Client: The target is an anti-sigma factor antagonist from Gammaproteobacteria: MVESFFDKKTECLTIHVKGRFDYSCHKAFKEAFTAVSKVKFYEVNLADVSYLDSSALGMLLLLRDHAGEEKAQIRLVHVNSAVIDILKIANFHRLFDITE

The starting binder is a nanobody: QVQLQESGGGLVQPGGSLRLSCAASGFDLGFYDMSWVRQAPGEGREWVSYIENIDPETYYADSVKGRFTIARDNVKNTLYLLMDSLKSDDTAVYYCARSYFPVPDPDELDEFDVWGQGTQVTVSS

The predicted pose of the binder on its target:
Amino acid sequence: MVESFFDKKTECLTIHVKGRFDYSCHKAFKEAFTAVSKVKFYEVNLADVSYLDSSALGMLLLLRDHAGEEKAQIRLVHVNSAVIDILKIANFHRLFDITE
Amino acid sequence: QVQLQESGGGLVQPGGSLRLSCAASGFDLGFYDMSWVRQAPGEGREWVSYIENIDPETYYADSVKGRFTIARDNVKNTLYLLMDSLKSDDTAVYYCARSYFPVPDPDELDEFDVWGQGTQVTVSS
């Protein structure tokens, strides 16, 4: 499940992924960030992710490329230890600002 | 600029071998799913093989399985297709292509966002 919230004062779009972060949520994930303009900061909240696969990594790359075109910053937040290990094996810590 | 450039095509006899190369620039190809797609004269594009971005699992169309090998060199930022036991039916323009996701339907070529220019492979006696 994908939920999003844009805070106009901080110009920050938070995308919250709950449960399975796999290909089944790709449309909702893409719609969350394409529907909002003038975003300076993207946060992807992974606190409630129970499963993450290679499609999830692709969705993060898609957002990263989108944020780069908008000259916006991106970070992954509230990342639990299991998910952080997966991201580090994939070298995604080199591509994203990741906080636990 | 994000670019893909294929090379290594040519004329080869049936039963012969070729190695195709696809040089990537402007991005690290190891973070993306990468595919080879071919187009025979007068036909639509046919997916041939892909390699996943993280766990480098490889997948092949039934028509090439056991004869073709996809490989990746992340240091040279280059994708390869090693083709053995070539048949006349393998005659096509071969393209490399990038996607963000594993392609669940090979006929959905819209999932590829970057394409190379293609390299001609001709198998004839």

Consultant: All structures and changes in binding here are computed predictions, unconfirmed by measurement.

Client: Numbering sequentially along each chain, binder F101 in CDR3 rests against target Y23, H26, S55, G58 and M59. Is F101→R an improvement or a regression?

Consultant: A predicted regression. The mutant has no reliable pose, probably because a flexible, charged arginine cannot fill the ring's place.

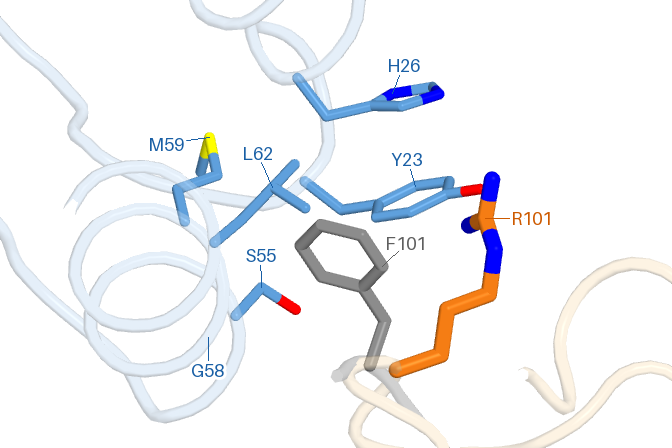
F101→R overlaid on the earlier pose near target Y23, H26 and M59, with the old side chain gray, the new one orange and target residues blue. These views use one predicted model apiece and draw its polar contacts as dashes; the text goes by what most predictions agree on, which may be fewer bonds.

Client: Binder E111 in CDR3 grazes target Y23. Is E111→L favourable for binding?

Consultant: Neutral, as modelled, so the starting design stays. Leucine also just grazes Y23, perhaps too lightly for its chemistry to matter.

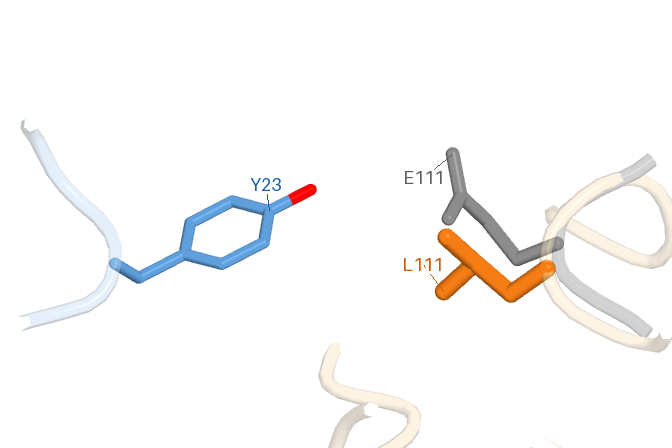
E111→L beside target Y23.

Client: Binder Y32 in CDR1 touches target L61, while Y100 in CDR3 lies against target G58, L61, L62 and D65. Both hydrogen-bond to D65. Good or bad for binding: Y32→E with Y100→A?

Consultant: Bad, by prediction, with no dependable pose. Alanine removes a broad ring and glutamate may repel D65, though their effects cannot be separated.

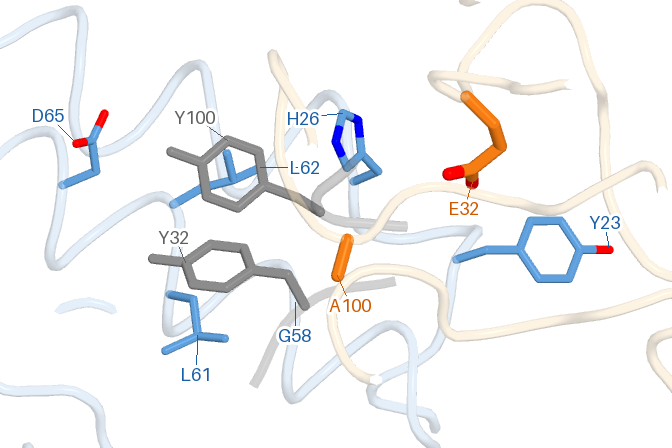
Y32→E and Y100→A near target L61, L62 and D65.

Client: Y32→V with F101→I replaces the binder's rings at target L61 and D65 and around target M59. Improvement or regression?

Consultant: A computed regression, and the binder's placement is uncertain. Both new residues are hydrophobic, which suggests that greasiness alone cannot replace this aromatic pair.

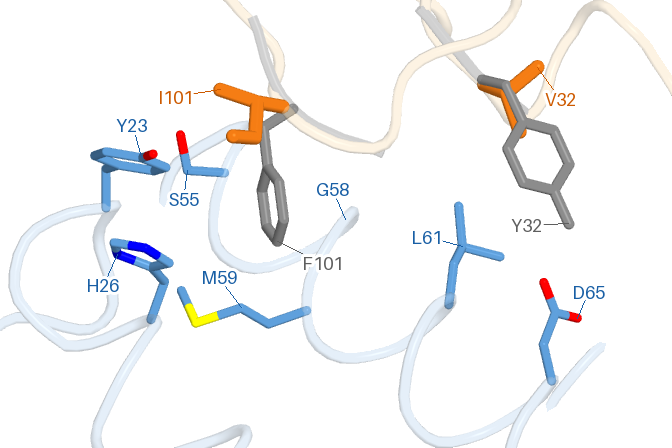
Y32→V and F101→I overlaid on the earlier pose near target Y23, M59, L61 and D65.

Client: Binder D33 in CDR1 has no lasting target contact. Is D33→F favourable?

Consultant: Yes, it is predicted to be, and this mutant becomes the running best. F33 settles against target S54, so the ring probably adds packing where aspartate offered none.

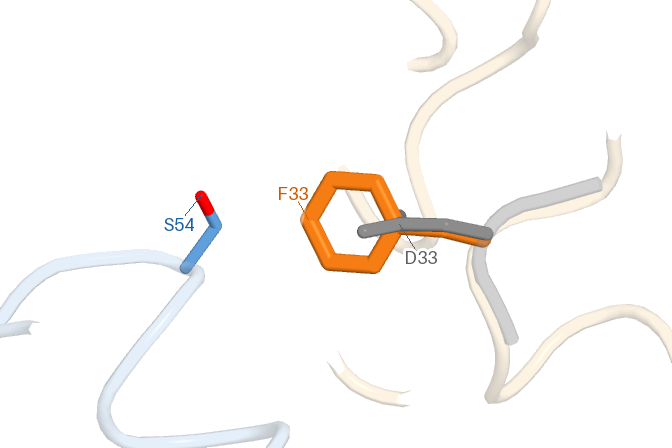
D33→F beside target S54.

Client: Binder N53 in CDR2 brushes target S54, L57, G58 and L61. Good or bad: N53→Y?

Consultant: Bad for modelled binding, so N53 stays. Tyrosine packs against target L57, L61 and F92, but binder Y32 loses L61, and binder R98 loses its salt bridge to target D65. The added bulk seems to disturb more than it contributes.

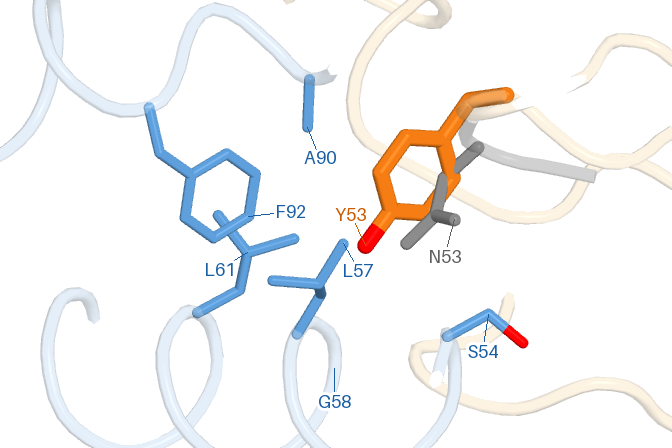
N53→Y among target L57, L61 and F92.

Client: Take Y32→R, N53→R, R98→D and Y100→F together. Binder N53 skims the target around S54, and the other three bond to target D65. Improvement or regression?

Consultant: A large predicted regression, without a trustworthy pose. Phenylalanine lacks the hydrogen-bonding hydroxyl, and aspartate puts like charge near D65. Either could hurt, but no edit is isolated.

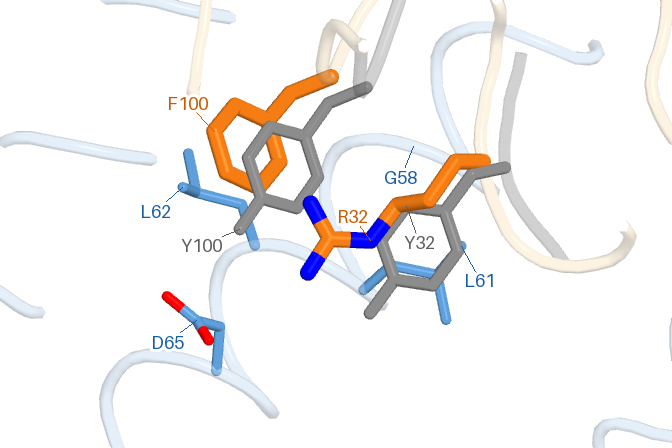
Y100→F and Y32→R near target L61, L62 and D65.

Client: Binder F31 in CDR1 contacts target L61, N91, F92 and L95, and I54 in CDR2 contacts target S54, L57 and A90. Are F31→I and I54→E favourable, combined with Y32→R and Y100→M at the tyrosines holding D65?

Consultant: No, strongly unfavourable in the prediction. No convincing pose emerges. Losing aromatic rings while bringing charge to a hydrophobic patch plausibly contributes.

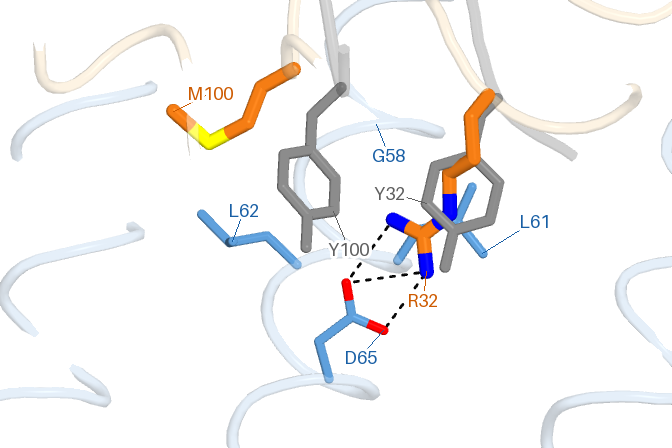
Y100→M and Y32→R near target G58, L61 and D65.

Client: Good or bad: F31→Y, I54→L, E111→D and F112→I? Binder F31 and I54 sit as before, while in CDR3, E111 grazes target Y23 and F112 has no persistent contact.

Consultant: Neither, as computed, so none is kept. Y31 retains the old contacts and hydrogen-bonds to the backbone of target N91, while L54 keeps target S54 and L57 but loses A90. D111 and I112 behave like their predecessors. Small gains and losses may cancel.

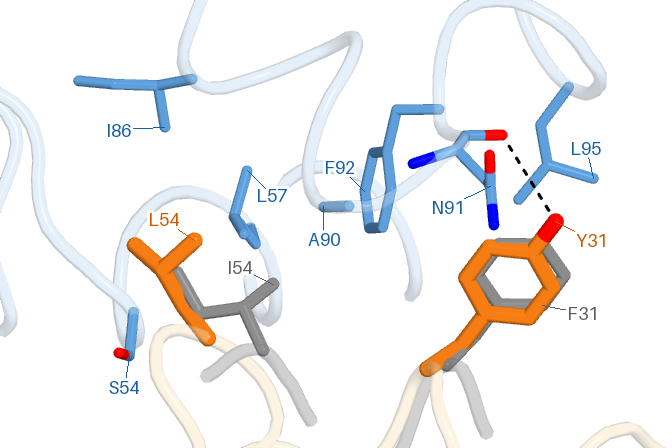
F31→Y and I54→L near target L57, A90, N91 and F92.

Client: Now F31→Y and I54→L come with E52→D and P106→E. Binder E52 in CDR2 brushes target S54, and P106 in CDR3 has no stable contact. Improvement or regression?

Consultant: A predicted improvement, and all four edits join the running best. L54 touches target S54, L57, I86 and I89, Y31 keeps the old ring's partners, D52 still brushes S54, and E106 stays unengaged. The new hydrophobic packing may help, but the previous mutant shared the edits at 31 and 54 without gaining, so the cause is unresolved.

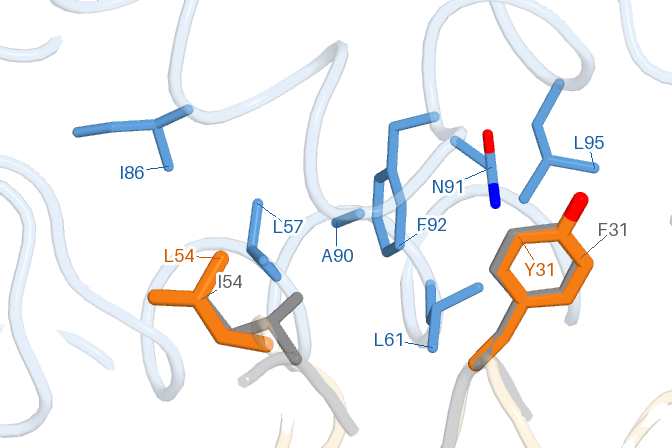
F31→Y and I54→L near target L57, I86, F92 and L95.

Client: Binder Y31 covers the target's F92 patch, F33 and D52 lie by target S54, and Y100 holds target D65. Is combining Y31→E, F33→R, D52→E and Y100→A favourable?

Consultant: No, predicted binding is far worse, and no pose is reliable. Trading rings for charged or tiny side chains probably strips away too much packing.

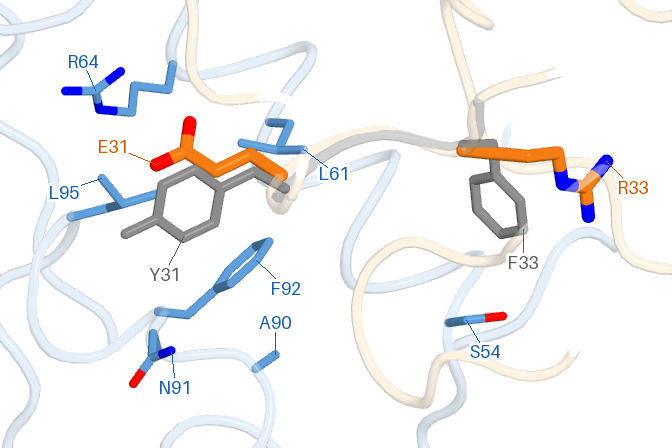
Y31→E and F33→R overlaid on the earlier pose near target S54, L61 and F92.

Client: In the running best, neither E108 nor E111 of CDR3 consistently touches the target. Good or bad: E108→W with E111→D?

Consultant: Neither, by prediction, and they are dropped. The replacements make no steady contact either, so tryptophan's large surface apparently goes unused.

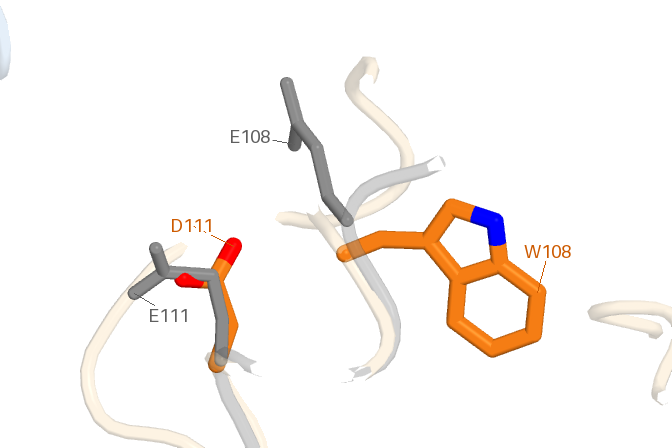
E108→W and E111→D, with no target residue close enough to draw.

Client: Binder P102 in CDR3 skims target S55, and F112 has no regular target partner. Is P102→F with F112→I an improvement or a regression?

Consultant: Neither; it is modelled on par, and the running best stands. Neither new residue engages steadily. Binder V103 gains packing against target Y23 while Y32 loses its hydrogen bond to target D65, possibly an even trade.

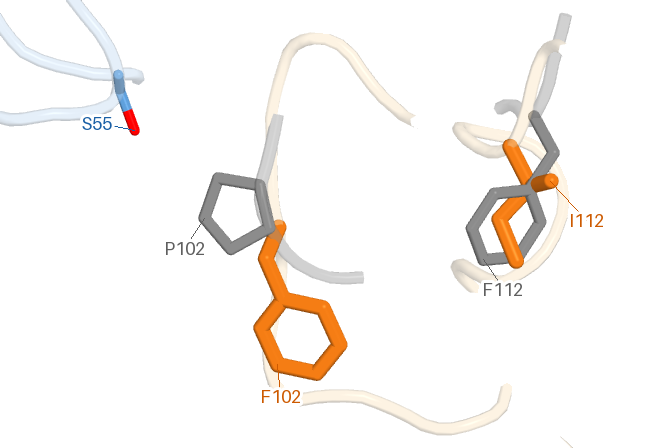
P102→F and F112→I, shown with target S55.

Client: Binder Y100 spans target G58, L61 and L62 and hydrogen-bonds to D65. Is Y100→M alone favourable?

Consultant: No, it is expected to bind far worse, and its pose is uncertain. Methionine is hydrophobic but has neither ring nor hydroxyl, suggesting that one or both matter greatly.

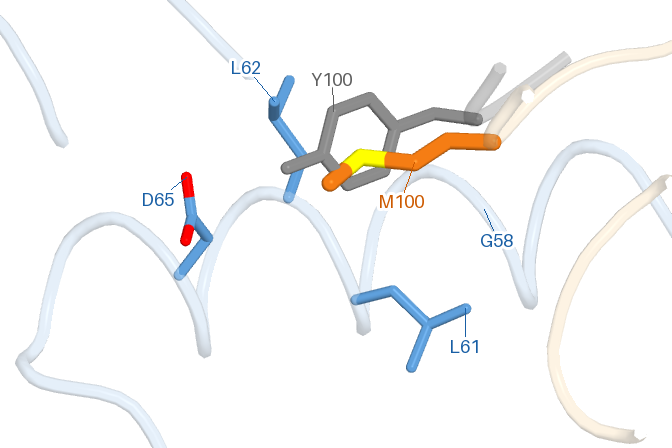
Y100→M near target G58, L61, L62 and D65.

Client: Good or bad: P102→F with V103→E? Binder P102 skims target S55, and V103 has no firm contact in the running best.

Consultant: Good, by a large predicted margin, so both are kept. E103 lies against target Y23, which F102 grazes. Binder F33 gains target S55, and D52 packs against and hydrogen-bonds to target S54, although Y31 loses target L61 and F101 loses target G58. The interface may be settling into a better fit. The earlier neutral mutant containing P102→F points toward V103→E, but does not isolate it.

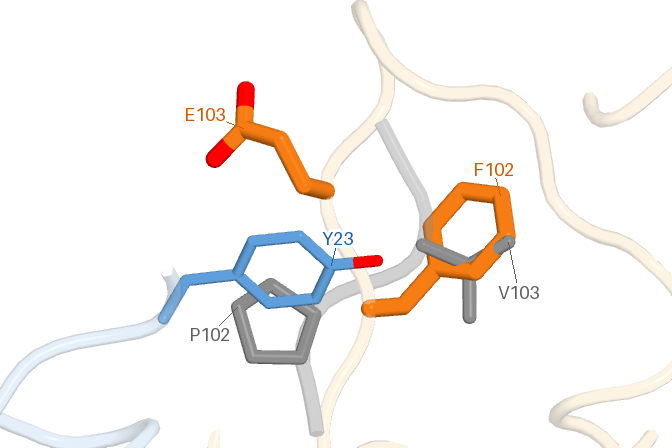
P102→F and V103→E near target Y23, with the old binder overlaid on the new pose.

Client: Binder Y100 still contacts target G58, L61, L62 and D65. Is Y100→W an improvement or a regression?

Consultant: A predicted regression. Tryptophan keeps L61, L62 and D65 but loses G58, and neither it nor binder Y32 hydrogen-bonds to D65. Being aromatic seems insufficient without tyrosine's shape and hydroxyl.

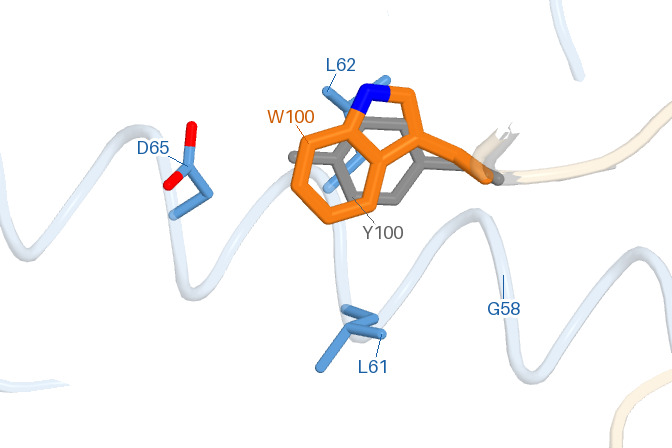
Y100→W near target G58, L61, L62 and D65.

Client: Which design is best overall?

Consultant: The one carrying F31→Y, D33→F, E52→D, I54→L, P102→F, V103→E and P106→E. It has a confidently modelled interface and is predicted to bind far better than the start: QVQLQESGGGLVQPGGSLRLSCAASGFDLGYYFMSWVRQAPGEGREWVSYIDNLDPETYYADSVKGRFTIARDNVKNTLYLLMDSLKSDDTAVYYCARSYFFEPDEDELDEFDVWGQGTQVTVSS

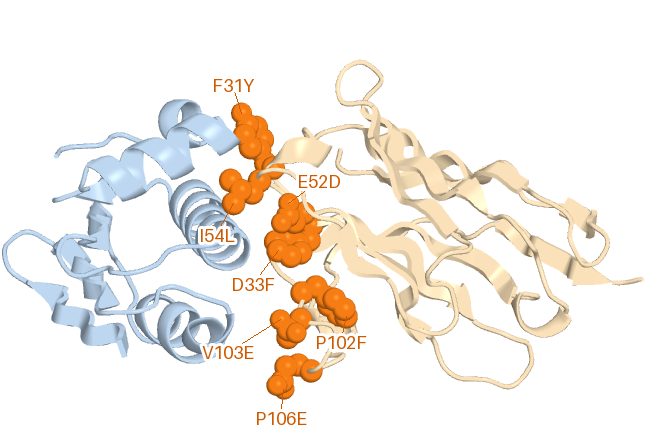
The final complex, with the target pale blue, the binder pale orange and side chains that differ from the start as orange spheres.

Client: What does this target want from a binder?

Consultant: The predictions favour aromatic rings against its helices, with well-placed hydrogen bonds. The clearest cases are binder Y100, which covers target G58, L61 and L62 while bonding to D65, and F101, beside target Y23, H26 and M59. Binder Y32 also bonds to D65, though it is never edited alone. Phenylalanine at 33, against target S54 and S55, is the one gain traceable to a single edit.

With support only from combined edits, they favour an aromatic at binder 31 for target F92 and L95, an aliphatic residue at 54 for target L57, I89 and A90, and aspartate at 52, which joins N53 in hydrogen-bonding to target S54. In the best design, binder glutamates 103, 106 and 111 gather around target Y23.

They disfavour replacing Y100, putting arginine at 101, crowding 53 with tyrosine, or swapping several interface rings for small or charged residues. Bulk that never reaches the target, as at 108, brings no predicted gain.